# Fitting an antibody to a KaiC-like domain

A tyrosine projects from a helix of our target, a KaiC-like domain-containing protein from a Desulfurococcaceae archaeon, beside strands and loops bearing hydrophobic and charged residues.

Target: MRVISDLRELMEVVYGRDVVLVVISRTGVPEARVLQKTLRRIEEKSRGLVTTVMFLSEELKNDTVTISLFFKGVEVVRQDGIFGNEKKDYEALKWTISSVLNSRGVETPF

Starting antibody Fv: VH: QVQLVESGAEVKKPGSSVKVSCKASGGTFNRFAISWVRQAPGRGLEWMGRFLPLLDLKNYAQNFPGRVTITADKSTSTVYMELRSLTSDDTAVYYCARVSDRGGLDVWGQGTMVTVSS VL: AIRMTQSPSTLSASVGDRVTITCRASQTIKNDLAWYQQKPGKAPKLLIYDASKLQSGVPSRFSGSGSGTEFTLTISSLQPDDFATYYCQQYYDRKQVTFGQGTRLEIK

In silico complex, binder last:
């Protein structure tokens, strides 16, 4: 998992890798803290297929946590909010990533 | 059925700027990226840059160093492309196009003719 | 930037012909390639994405093949509506997208 606050760095990751899961939040949002363990687990269990990013921005106007999945530099999923439970959030994200990648002919190690 | 409608033709003097608009309708504006592509008369297609709605990310072609600015107004579902320091080599049709989440540019605006002459 | 070179630059053919247009990349782009059709005065139309996948609504006489550095667009039986200019586009380099110079398909 990478923690990024610079848009140029975010763009380099999103364009430099085939599968990138981005969590977007203001600093200090409790839902974002819950996701840190979830993101580390996703990256580990995907055996490096999925790169995970926590993007922290002070320019956001609200405390909404947004999760975006990028495939080959294109946003293919966007989700606002989470369950707030590490197990539920992990299983939901795993299912979503697998569904999207399988539909594009990409085999997932999950 | 997403549609992209561009602003009308423009005639500009060298050294000035042009700002072309691209209004999206019939879809979720804030989900798809928009690319700008131009075509000089009788010439091929030239990619200019891309706007991604997530965090208003922009990426510009290296062949327009410092000359292109892409902005958006989410309240009107409109993307803008501004090209500065115009020369006669910038006379072209300017297209906006949706970046498909499957690959390629799958929805195109009708094109905006920009003529640069003294 | 990745250079995309199309051949031929101009192709003359008759209705019913099988035609092949080639696109070569200056480095591998895996399968990250699209084909477009453009008629005079109109915007380009997406035909093929990911080198070989047919865009919805495109007639099945169009097909794409190739990977890496060499790609082909094939029209199995040319129709009057197919006389147009064709462009390939790589999107492997997500920061610097490039098009081929175009192939003009004319009636013989």

All structures and outcomes here are a model's predictions, unverified by measurement. Antibody residues are marked HC (heavy chain) or LC (light chain) and numbered sequentially along each chain; unmarked residues are the target's. The parent is the best design so far.

## 1. HC V99I+R102S

Problem: HC Val99 grazes Val74, while HC Arg102 hydrogen-bonds to the Ser103 backbone near the like-charged Arg104. Is HC V99I+R102S predicted to improve on the parent?

Solution: No, it is a large step backward. HC Ile99 still only grazes Val74, and HC Ser102 makes no lasting contact. Losing the hydrogen bond may outweigh any relief from repulsion.

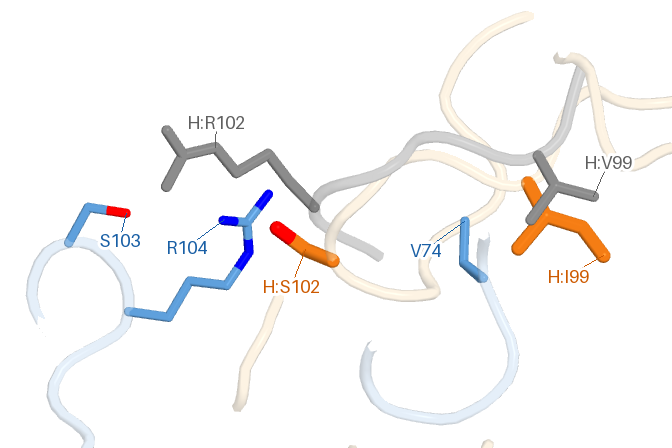
HC V99I+R102S near Val74, Ser103 and Arg104, with old side chains gray, new ones orange and target residues blue. Only one of the repeated predictions is pictured each time, with dashes for its possible hydrogen bonds; the text follows the consensus of the predictions, so the two can differ.

## 2. HC S100F + LC D32E

Problem: HC Ser100 brushes Val74, and LC Asp32 salt-bridges Lys72. Does HC S100F + LC D32E alter recognition?

Solution: Yes, predicted recognition suffers badly, and the mutant cannot be placed reliably. Either the bulky ring or the longer acid could be responsible.

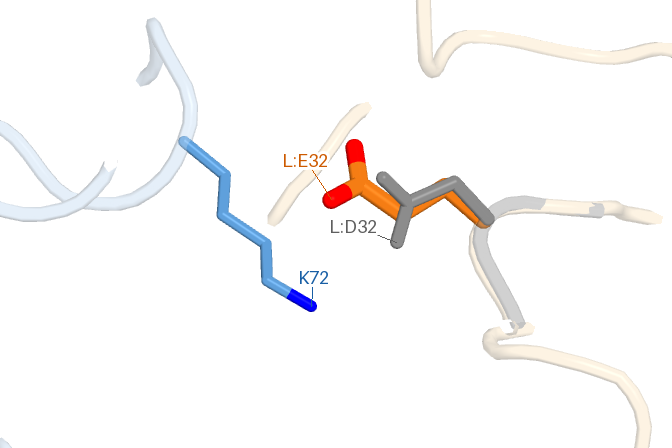
LC D32E beside Lys72, overlaid on the parent's pose.

## 3. HC L57P + LC R94S

Problem: HC Leu57 touches Leu7. LC Arg94 lies against Tyr15 and Lys72, salt-bridges Asp18 and hydrogen-bonds to the Tyr15 and Arg17 backbones. Does HC L57P + LC R94S qualify as an improvement?

Solution: It doesn't; predicted binding falls sharply, with no dependable pose. Serine probably cannot span arginine's partners, and proline may distort its loop.

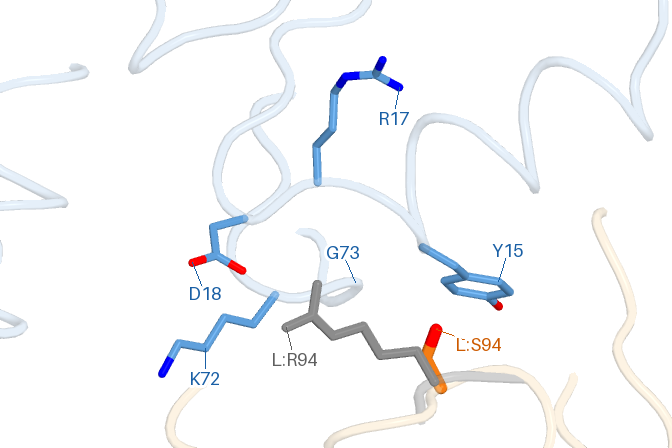
LC R94S near Tyr15, Arg17, Asp18 and Lys72, overlaid on the parent's pose.

## 4. HC A33Q+V99I

Problem: HC Ala33 has no stable partner, and HC Val99 grazes Val74. How is binding affected by HC A33Q+V99I?

Solution: Positively, the model predicts, and this mutant becomes the parent. HC Gln33 rests against Glu75 and hydrogen-bonds to its backbone, while HC Ile99 settles onto Val74. The larger side chains may together close gaps along this strand.

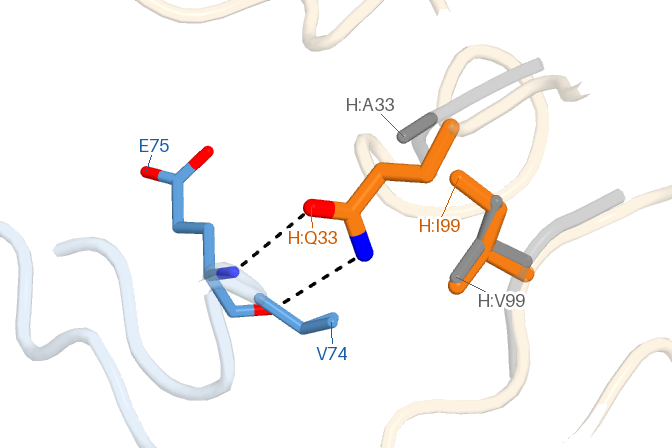
HC A33Q+V99I beside Val74 and Glu75.

## 5. HC L57R+D101N + LC D32N

Problem: HC Leu57 skims Leu7, and LC Asp32 pairs with Lys72. HC Asp101 touches Val76 and holds Arg104 through a salt bridge and a backbone hydrogen bond. Is HC L57R+D101N + LC D32N expected to beat the parent?

Solution: No, it falls far behind, and its placement is uncertain. Removing acids and adding arginine probably suits the positive Lys72 and Arg104 poorly.

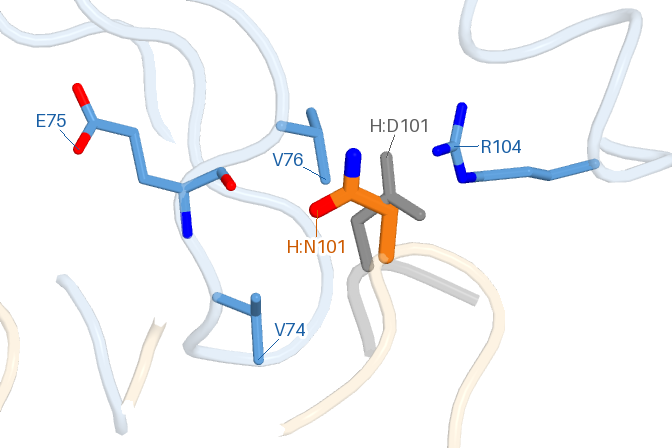
HC D101N near Val76 and Arg104, overlaid on the parent's pose.

## 6. HC L55F+S100D+D101Q

Problem: HC Leu55 nestles among Leu7, Ile24 and Phe55, HC Ser100 brushes Val74, and HC Asp101 engages Val76 and Arg104. Does HC L55F+S100D+D101Q change recognition?

Solution: Yes, modelled recognition is severely compromised. No convincing pose emerges, so crowding by phenylalanine and the displaced negative charge remain guesses.

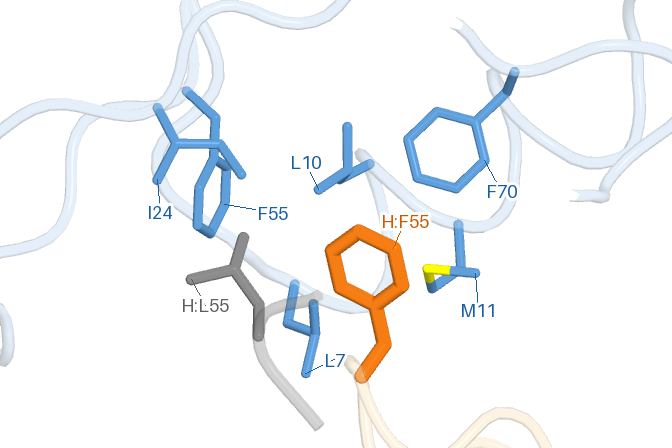
HC L55F among Leu7, Ile24, Phe55 and Phe70.

## 7. HC Q33Y

Problem: HC Gln33 lies against Glu75 and bonds to its backbone. If only gains count, does HC Q33Y qualify?

Solution: It doesn't; computed binding drops steeply, leaving the pose unresolved. A rigid ring probably cannot reproduce flexible glutamine's approach to the backbone.

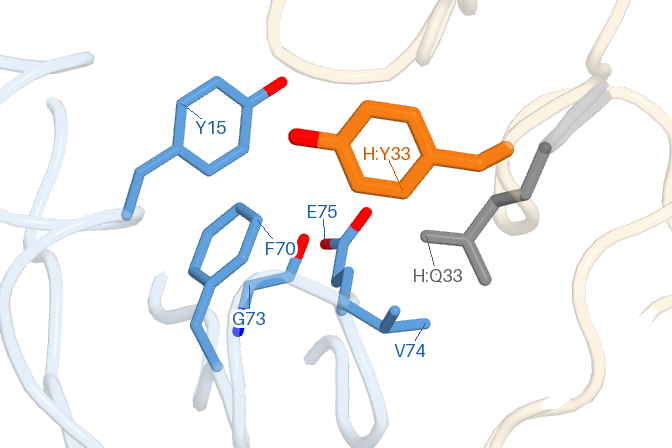
HC Q33Y near Val74 and Glu75, overlaid on the parent's pose.

## 8. HC N30S+L52T+N59F

Problem: HC Asn30 now lacks a stable partner, while HC Leu52 and HC Asn59 touch Tyr15. How does binding respond to HC N30S+L52T+N59F?

Solution: Predicted binding improves, making this the parent. HC Ser30 forms a backbone hydrogen bond to Arg78, HC Thr52 meets Phe70, and HC Phe59 lies against Tyr15. Aromatic packing may help, though no substitution is tested alone.

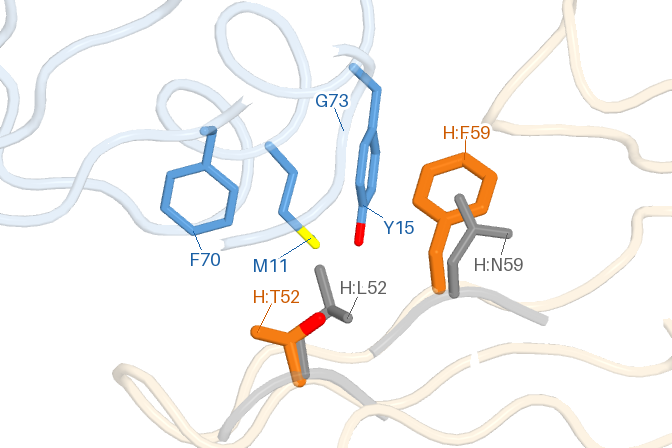
HC L52T+N59F near Met11, Tyr15 and Phe70.

## 9. HC P53E+F59D+S100N

Problem: HC Pro53 skims Arg78, HC Phe59 contacts Tyr15, and HC Ser100 brushes Val74. Is HC P53E+F59D+S100N a predicted improvement?

Solution: No, it is a major setback. HC Glu53 salt-bridges Arg78 but approaches the negative Glu75, HC Asp59 hydrogen-bonds to Tyr15, and HC Asn100 still brushes Val74. Repulsion, the missing ring and HC Arg50's lost contacts with Tyr15 and Gly73 may outweigh the new bonds.

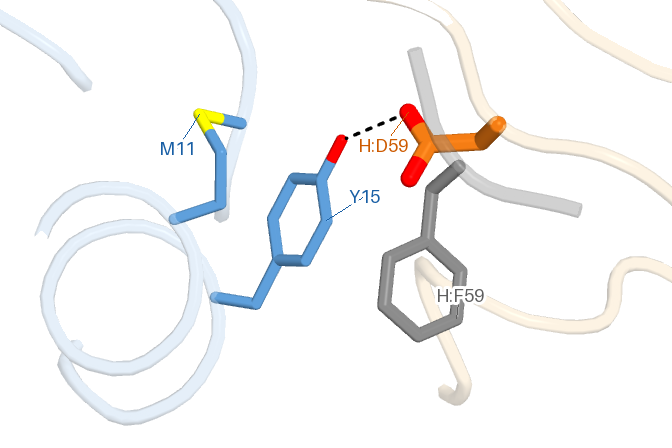
HC F59D beside Met11 and Tyr15.

## 10. HC R31Y+R50V+T52Y

Problem: HC Arg31 bonds to the Val76 backbone, HC Arg50 touches Tyr15 and bonds to the Gly73 backbone, and HC Thr52 meets Phe70. Does HC R31Y+R50V+T52Y affect recognition?

Solution: Yes, predicted recognition is far poorer, with no trustworthy pose. Lost backbone bonds or crowding near Phe70 could contribute.

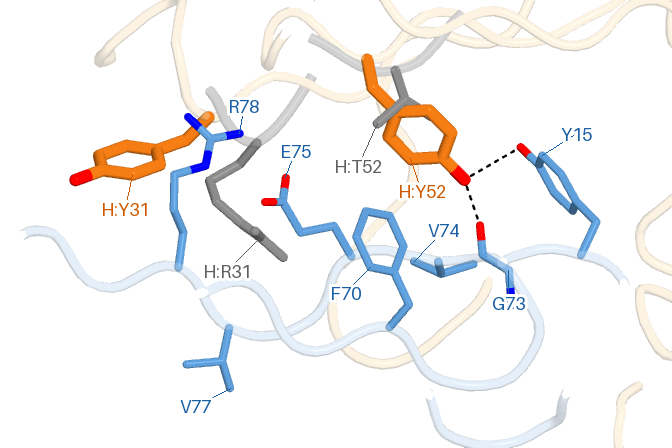
HC R31Y+T52Y near Tyr15, Phe70, Glu75 and Arg78.

## 11. HC D101E

Problem: HC Asp101 touches Val76 and makes a salt bridge and backbone hydrogen bond with Arg104. Does HC D101E qualify as a gain?

Solution: It qualifies; predicted binding rises, and this becomes the parent. HC Glu101 keeps the packing and hydrogen bond but loses the salt bridge, so the contacts do not explain the gain.

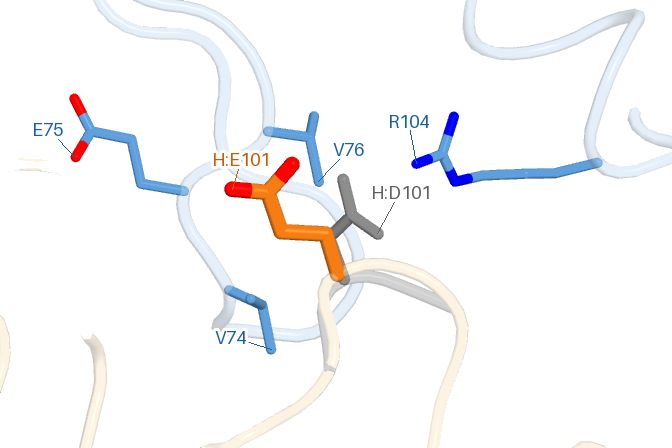
HC D101E beside Val76 and Arg104.

## 12. HC L57D

Problem: HC Leu57 now rests on Met11. How is binding affected by HC L57D?

Solution: Very negatively, in the model. HC Asp57 still touches Met11 and adds a hydrogen bond to Tyr15, which probably cannot repay the cost of stripping water from a charge.

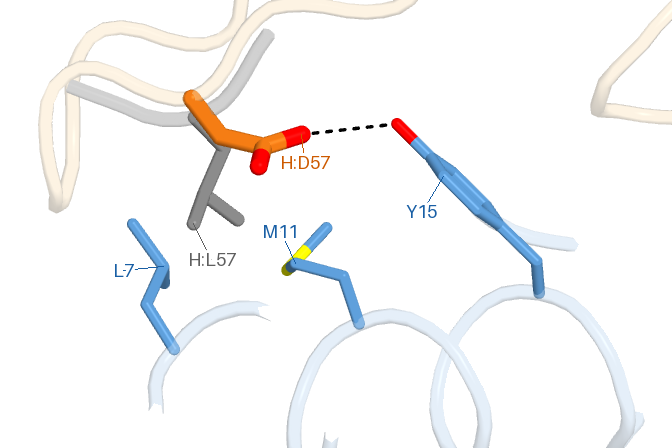
HC L57D near Leu7, Met11 and Tyr15.

## 13. HC R50W

Problem: HC Arg50 lies against Tyr15 and bonds to the Gly73 backbone. Is HC R50W predicted to surpass the parent?

Solution: No, it is much worse. HC Trp50 loses the bond and merely skims Tyr15, while LC Arg94 and LC Lys95 stop packing against that tyrosine. The broad indole seems to unsettle its neighbours.

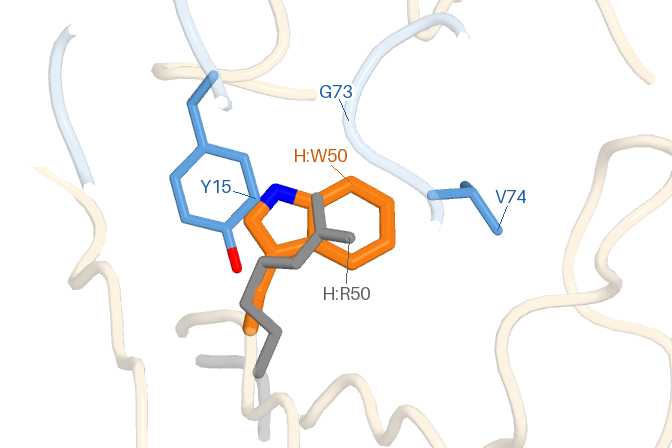
HC R50W near Tyr15, Gly73 and Val74.

## 14. HC S100F

Problem: HC Ser100 brushes Val74. Does HC S100F alone alter recognition?

Solution: Yes, computed recognition deteriorates greatly. HC Phe100 gains no packing, and HC Glu101 loses its hydrogen bond to Arg104, suggesting that the bulk shifts the loop.

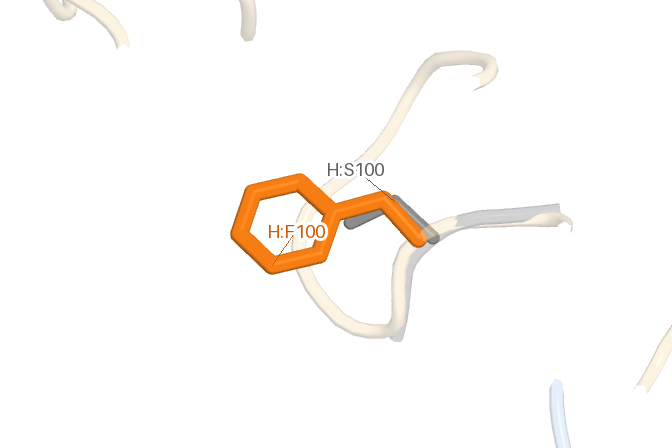
HC S100F, with no target residue close enough to draw.

## 15. HC S30D

Problem: HC Ser30 makes a backbone hydrogen bond to Arg78. Does HC S30D earn a place?

Solution: It doesn't; predicted binding is about level, so the parent stays. HC Asp30 trades that bond for packing and a salt bridge with Arg78, apparently an even exchange.

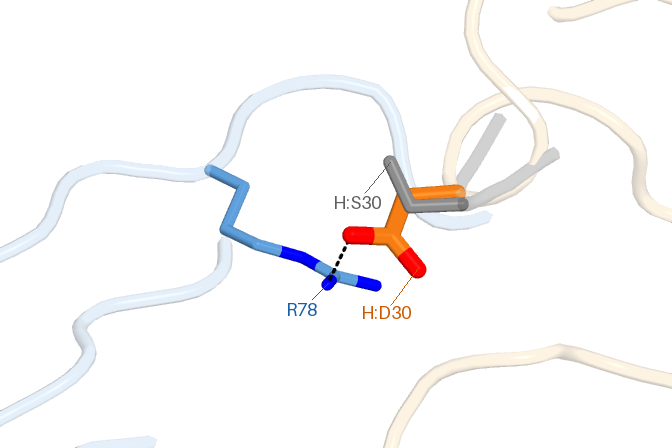
HC S30D beside Arg78.

## 16. HC S30N+Q33Y+E101D

Problem: HC Ser30 bonds to Arg78, HC Gln33 to the Glu75 backbone, and HC Glu101 to Arg104 while touching Val76. What does HC S30N+Q33Y+E101D do to binding?

Solution: Predicted binding weakens greatly. Yet HC Asn30 hydrogen-bonds to Arg78, HC Tyr33 touches Val74 and bonds to Glu75, and HC Asp101 regains its salt bridge. These contacts do not explain the decline, but single substitutions have already favored HC Gln33 and HC Glu101.

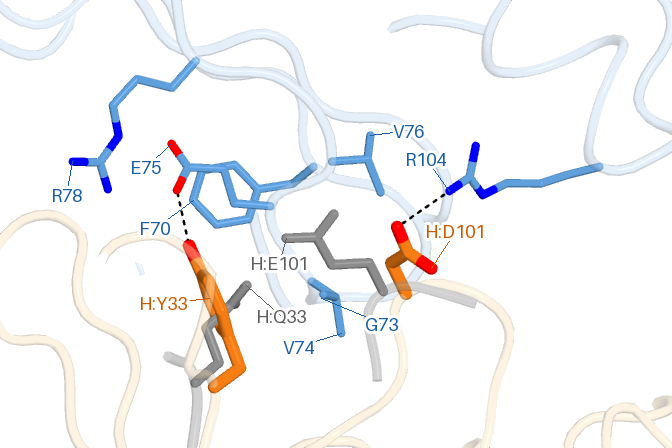
HC Q33Y+E101D near Val74, Glu75, Val76 and Arg104.

## What does this target want?

The best design is mutant 11, carrying HC N30S+A33Q+L52T+N59F+V99I+D101E. It is predicted to bind far better than the start, with a confidently modelled interface.

Final design: VH: QVQLVESGAEVKKPGSSVKVSCKASGGTFSRFQISWVRQAPGRGLEWMGRFTPLLDLKFYAQNFPGRVTITADKSTSTVYMELRSLTSDDTAVYYCARISERGGLDVWGQGTMVTVSS VL: AIRMTQSPSTLSASVGDRVTITCRASQTIKNDLAWYQQKPGKAPKLLIYDASKLQSGVPSRFSGSGSGTEFTLTISSLQPDDFATYYCQQYYDRKQVTFGQGTRLEIK

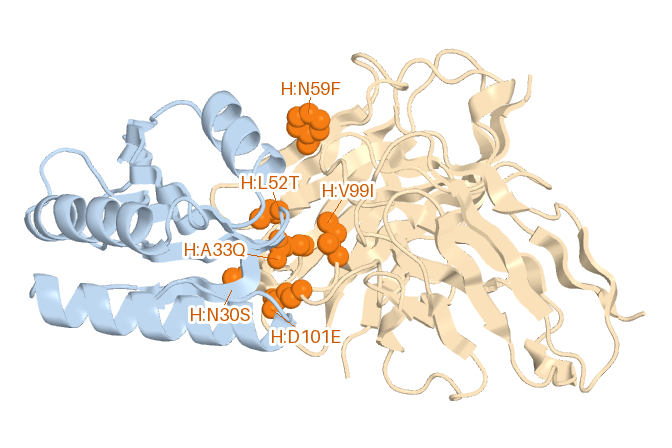
The final complex, with the target pale blue, the antibody pale orange and substituted side chains as orange spheres.

The predictions favor hydrophobic cover for Leu7, Met11, Ile24, Phe55 and Phe70, supplied by leucines at HC 54, 55 and 57 alongside the small HC Thr52. Around Tyr15 they favor aromatic HC Phe59 and the long side chains of HC Arg50, LC Arg94 and LC Lys95.

The stretch from Gly73 to Val76 appears to want backbone hydrogen bonds from HC Arg50, HC Gln33 and HC Arg31, with HC Ile99 against Val74 and glutamate at HC 101 near Arg104. Complementary charges complete the modelled interface: LC Asp32 with Lys72, LC Arg94 with Asp18, and LC Lys95 with Glu12.

The predictions argue against bulky aromatics at HC 33, 50 and 100, against aspartate at HC 57, and against assuming that an extra salt bridge or hydrogen bond means a better design.